# Nanobody design against a Rhodopirellula DUF3750 protein

The site on this DUF3750 domain-containing protein from Rhodopirellula posed a mixed chemical problem. Aliphatic and aromatic side chains, mostly in loops, lay among polar groups, so a binder had to cover greasy surface without stranding hydrogen-bond partners. All structures and binding effects here were computed, and none has been tested experimentally.

Target sequence: MSQQCETETIVDLWSARIPGLGRFAEHHWLVVCRETNADRWEVWQTPSESVASWGHLHRNLMRPSSGVGNGPGRIIQRWTGDDAVYLACRIESSPTAYPWHDRYRVYPGPNSNTFVQWVLGPLYTLGWRGFGRRYANSTRLAKAWANHDMHGRTACAVFDVENLSSVPRGV

Starting nanobody: EVQLVESGGGLVQPGGSLRLSCAASGGTISTEVMGWFRQAPGKEREFVAAIFVALDKTAYADSVKGRFTISADNSKNTAYLQMNSLKPEDTAVYYCAKFNMPGWSDWGQGTLVTVSS

Numbering runs sequentially along each chain rather than following an antibody scheme. Residues belong to the nanobody unless marked as the target's. Each variant was made from, and compared with, the best design so far, called the working design.

## 1. M101W

M101 in CDR3 lay against target I18, H27, Y104 and F131, its backbone hydrogen-bonded to target Q45. With tryptophan, the modelled interaction got stronger, and the change was kept. W101 gave up target F131 but reached target S112, hydrogen-bonding to it and to target H27. The larger ring probably filled the space better.

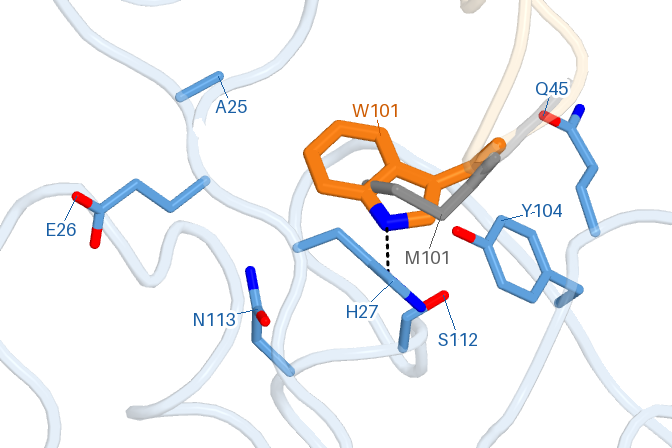
M101W near target H27, Q45, Y104 and S112, with the old side chain gray, the new one orange and target residues blue. Throughout, dashed lines are the polar contacts of just the one model drawn; the text counts only contacts that most of the models share.

## 2. A54G and P102L

A54 in CDR2 grazed target Y107, while P102 in CDR3 nestled against target H27, W44 and V68. The variant was far less likely to bind, by the model, which could not place it reliably. Both changes loosen the backbone, but their effects could not be separated.

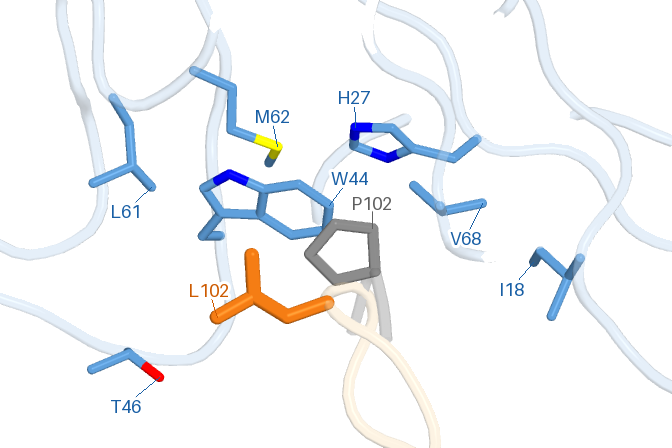
P102L near target H27, W44 and V68.

## 3. K57R

K57 in CDR2 had no lasting contact with the target. Arginine left the modelled interaction about the same and was not adopted. It found no partner either, consistent with a conservative swap at the interface's edge.

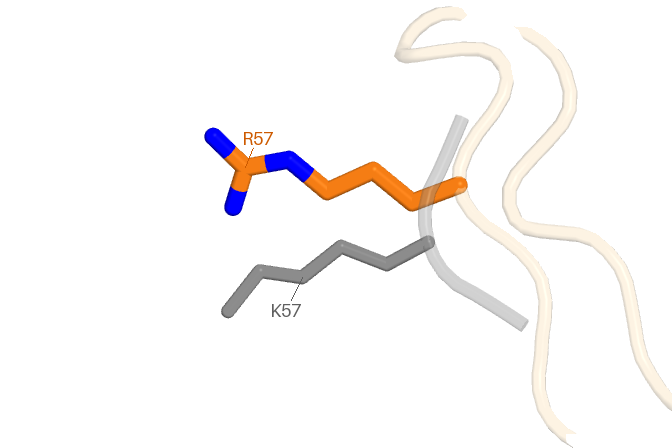
K57R, with no target residue near enough to draw.

## 4. F52E

F52 in CDR2 rested on target L21, F24 and F131. The glutamate variant was expected to be a much weaker binder. No dependable binding arrangement emerged, probably because a carboxylate is costly to bury among hydrophobic side chains.

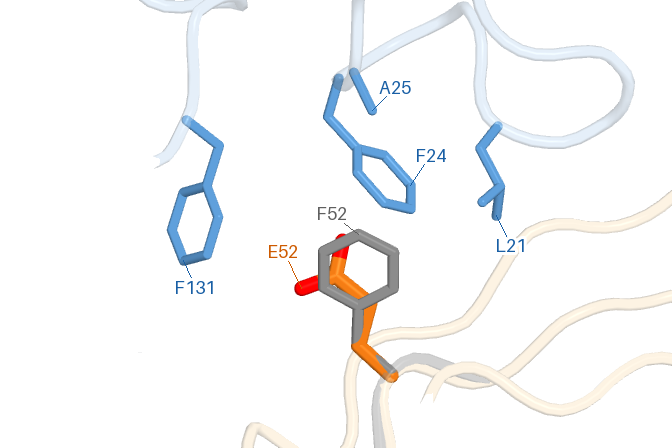
F52E, laid onto the earlier pose, near target L21, F24 and F131.

## 5. P102N

Asparagine replaced the proline that met target H27, W44 and V68. The modelled interaction got far weaker, and the pose became uncertain. Proline probably supplied both a compact nonpolar surface and a constrained loop shape, which asparagine would not reproduce.

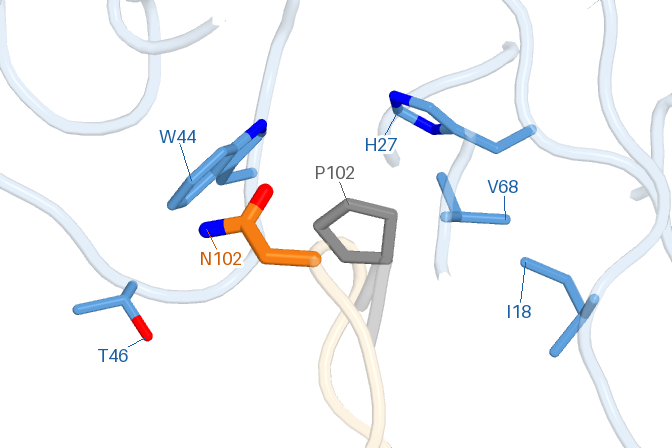
P102N, laid onto the earlier pose, near target H27, W44 and V68.

## 6. P102H and W104L

P102 sat against target H27, W44 and V68; W104, also in CDR3, touched target L21 and hydrogen-bonded to the backbone of target P19. By the model, binding became much less likely, with no reliable placement. Losing proline may have sufficed, though leucine also removed a hydrogen-bond donor.

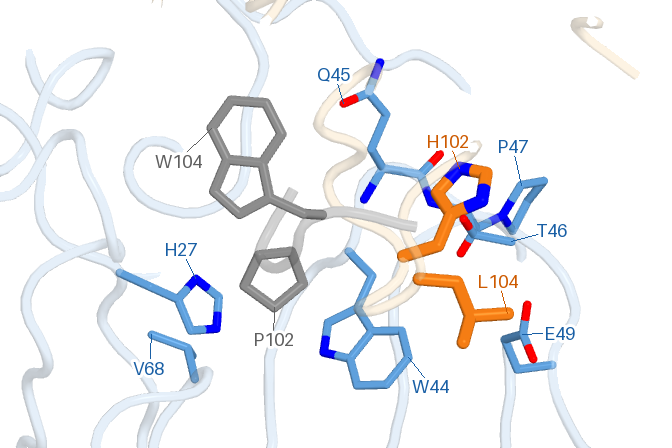
P102H and W104L, laid onto the earlier pose, with target H27, W44 and V68.

## 7. F52G and P102D

F52 covered target L21, F24 and F131, and P102 met target H27, W44 and V68. This pair was expected to give a far weaker binder, and its position was unresolved. Glycine stripped away hydrophobic surface and aspartate brought charge to a largely nonpolar spot; either could have been responsible.

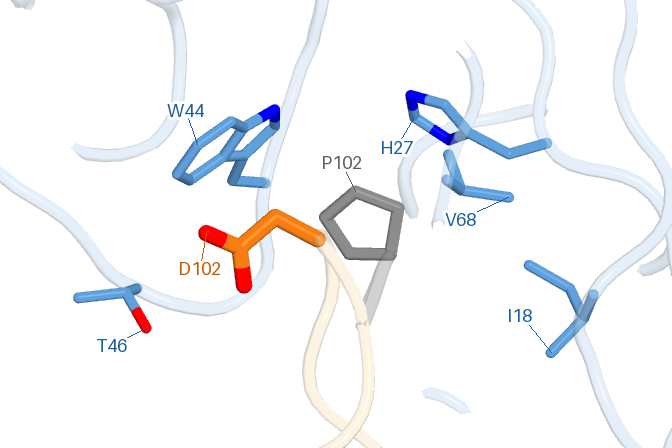
P102D, laid onto the earlier pose, near target H27, W44 and V68.

## 8. L55F

L55 in CDR2 leaned on target Y107 and F131. Phenylalanine made the modelled interaction much weaker. It touched the same residues, so the contacts did not explain the loss, although a rigid ring may have fitted less comfortably.

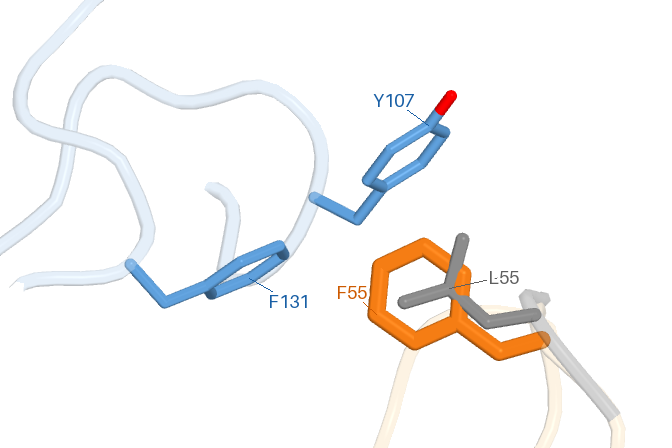
L55F beside target Y107 and F131.

## 9. W101G

The W101 side chain contacted target I18, H27, Y104 and S112. With glycine, the design was expected to be a weaker binder. Backbone hydrogen bonds to target Q45 survived, and V33 and F99 picked up target V106 while W104 packed against target P19. These gains apparently could not replace the buried ring.

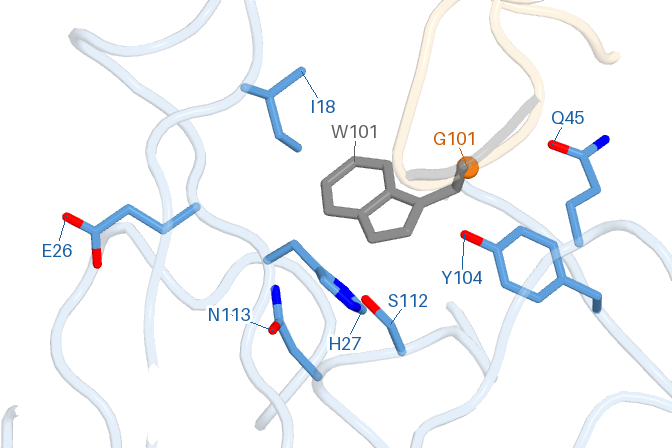
W101G near target I18, H27, Q45, Y104 and S112.

## 10. F99L and P102G

F99 in CDR3 touched target I18, and P102 lay against target H27, W44 and V68. The model rated this variant far less likely to bind and found no trustworthy pose. Glycine may have left the loop too flexible, but leucine's share was unknown.

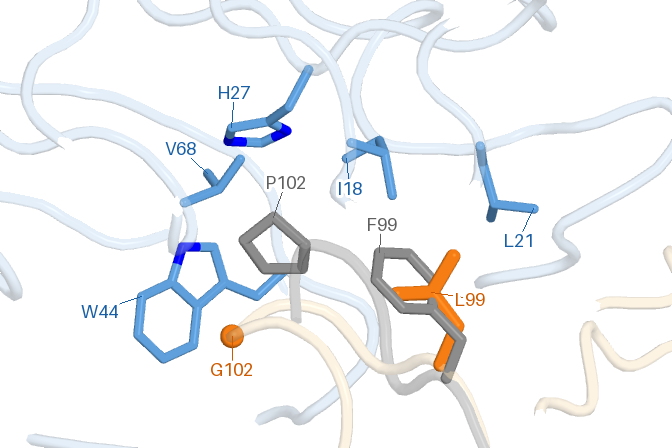
P102G and F99L, laid onto the earlier pose, near target I18, H27, W44 and V68.

## 11. W101F and W104F

W101 hydrogen-bonded to target H27, S112 and Q45, and W104 to the backbone of target P19. With phenylalanine at both positions, the modelled interaction weakened sharply.

The new rings retained much of the packing but could not donate hydrogen bonds. The backbone-to-backbone bond with target Q45 also vanished, as did E32's bond to that residue and P102's contact with target H27. A shifted loop may have been the cause, though neither change could be singled out.

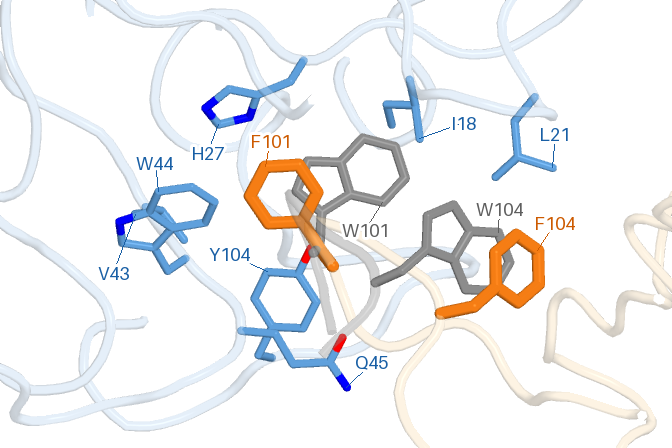
W101F and W104F near target I18, L21, H27, W44, Q45 and Y104.

## 12. E32H

E32 in CDR1 hydrogen-bonded to target Q45. The histidine variant was expected to be a much weaker binder and could not be positioned with confidence. Its ring probably could not reproduce glutamate's reach and hydrogen-bond geometry.

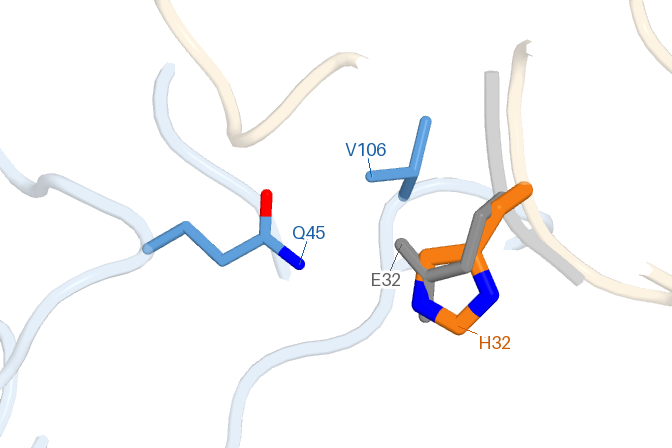
E32H near target Q45 and V106.

## 13. F52L

Leucine replaced the ring that spanned target L21, F24 and F131. The variant was about as likely to bind, by the model, and F52 stayed. L52 touched only target F131, and W104 lost target L21. Set beside F52E, this suggested that nonpolar character mattered more than aromaticity.

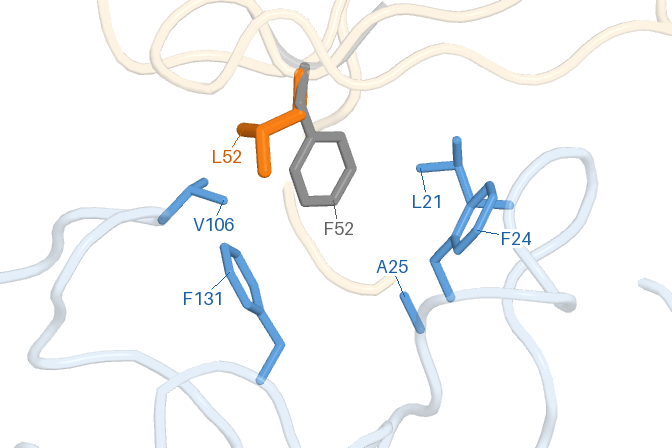
F52L near target L21, F24 and F131.

## 14. E32T

Threonine replaced the glutamate bonded to target Q45. Binding became far less likely, by the model, and no convincing pose remained. Threonine was probably too short to reach, although, like histidine, it also removed the negative charge.

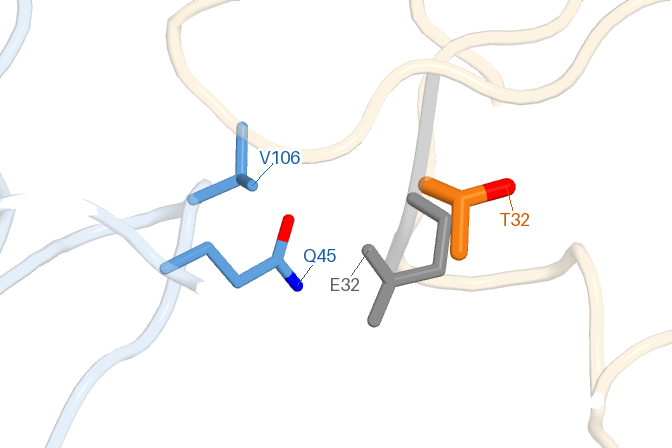
E32T near target Q45 and V106.

## 15. G103T

G103 in CDR3 made no consistent target contact. The threonine variant was expected to be a stronger binder and became the working design. T103 only brushed target V68, while W101 gained target V106. With so little direct contact, the branched residue may have helped by steadying the loop.

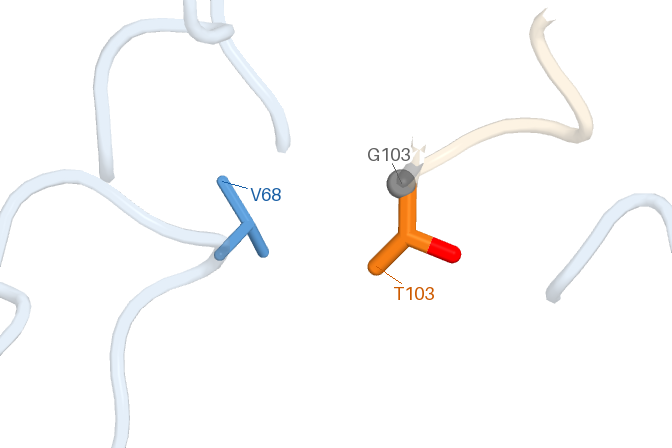
G103T beside target V68.

## 16. F99Y and W104V

F99 touched target I18, while W104 met target L21 and hydrogen-bonded to the backbone of target P19. The modelled interaction got stronger, and both changes were carried forward.

Y99 now supplied the bond to target P19 and touched target I18 and L21, while V104 rested on target P19. T103 reached target W44. W101 gained packing with target L21 and Q45 but lost target H27 and its bond to target S112, so its side-chain hydrogen bonds appeared dispensable. Valine may have made room for tyrosine's hydroxyl, but neither change was tested alone.

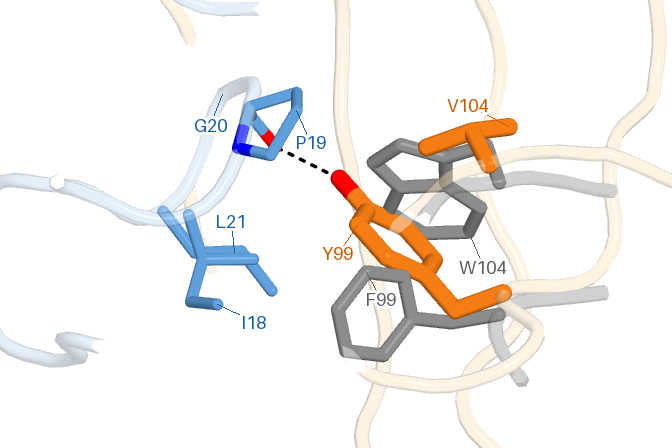
F99Y and W104V near target I18, P19, G20 and L21.

## 17. K57R and Y99M

K57 had no persistent partner, whereas Y99 lay against target I18 and L21 and bonded to the backbone of target P19. The variant was expected to be a far weaker binder. R57 reached target F24, but M99 kept only target I18, and V104 lost target P19. Given K57R's earlier neutrality, methionine was the likelier cause.

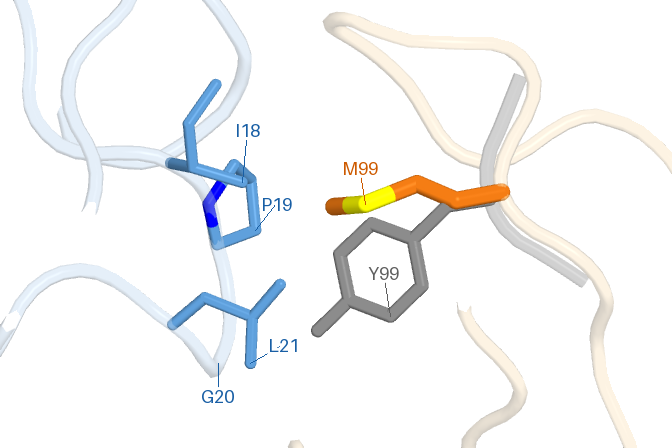
Y99M near target I18, P19, G20 and L21.

## 18. Y99M

Here only Y99, with its contacts to target I18, P19 and L21, was replaced. The modelled interaction again got much weaker. M99 merely skimmed target I18, P19 and Q45, and V104 again lost target P19. Methionine alone was thus enough, probably because it lacked both ring and hydroxyl.

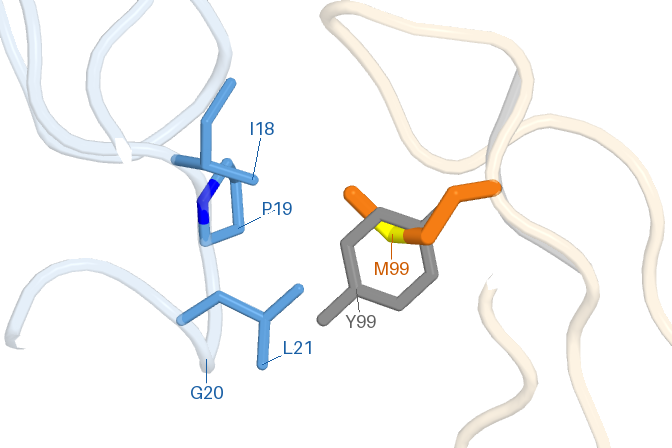
Y99M alone, near target I18, P19, G20 and L21.

## The final design and the target's preferences

Variant 16 was the best overall, carrying F99Y, M101W, G103T and W104V. It was expected to be a far stronger binder than the start, and its interface was predicted with confidence.

Final nanobody: EVQLVESGGGLVQPGGSLRLSCAASGGTISTEVMGWFRQAPGKEREFVAAIFVALDKTAYADSVKGRFTISADNSKNTAYLQMNSLKPEDTAVYYCAKYNWPTVSDWGQGTLVTVSS

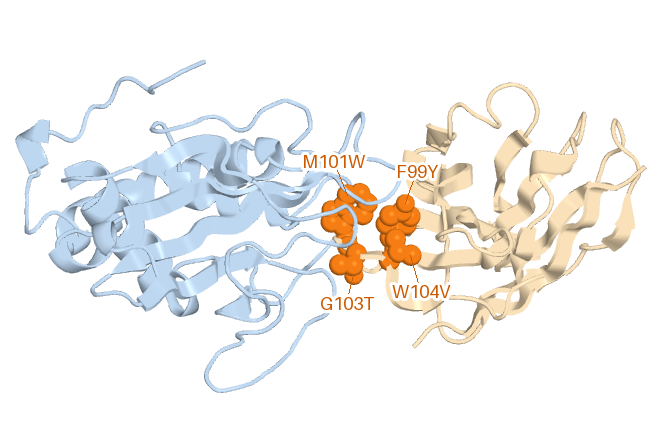
The final complex, with the target pale blue, the nanobody pale orange and the changed side chains as orange spheres.

The predictions favored a CDR3 with tryptophan at 101, against target I18, L21, A25, Y104 and V106, and its backbone bonded to target Q45. Beside it, they favored proline at 102 and threonine at 103 against target W44 and V68. Tyrosine at 99, paired with valine at 104, covered the target's I18–L21 loop and satisfied the backbone of target P19.

Outside CDR3, the predictions favored glutamate at 32 for target Q45, a hydrophobic residue at 52 facing target F131, and leucine at 55 against target Y107. Position 57 accepted lysine or arginine. Framework F47 met target G20 and L21, and D62 formed a salt bridge with target R23, though neither position was varied.

The changes to avoid, by the model, were replacing P102 or E32, putting a carboxylate at 52 or phenylalanine at 55, stripping the side chain from 101, and trading Y99 for methionine.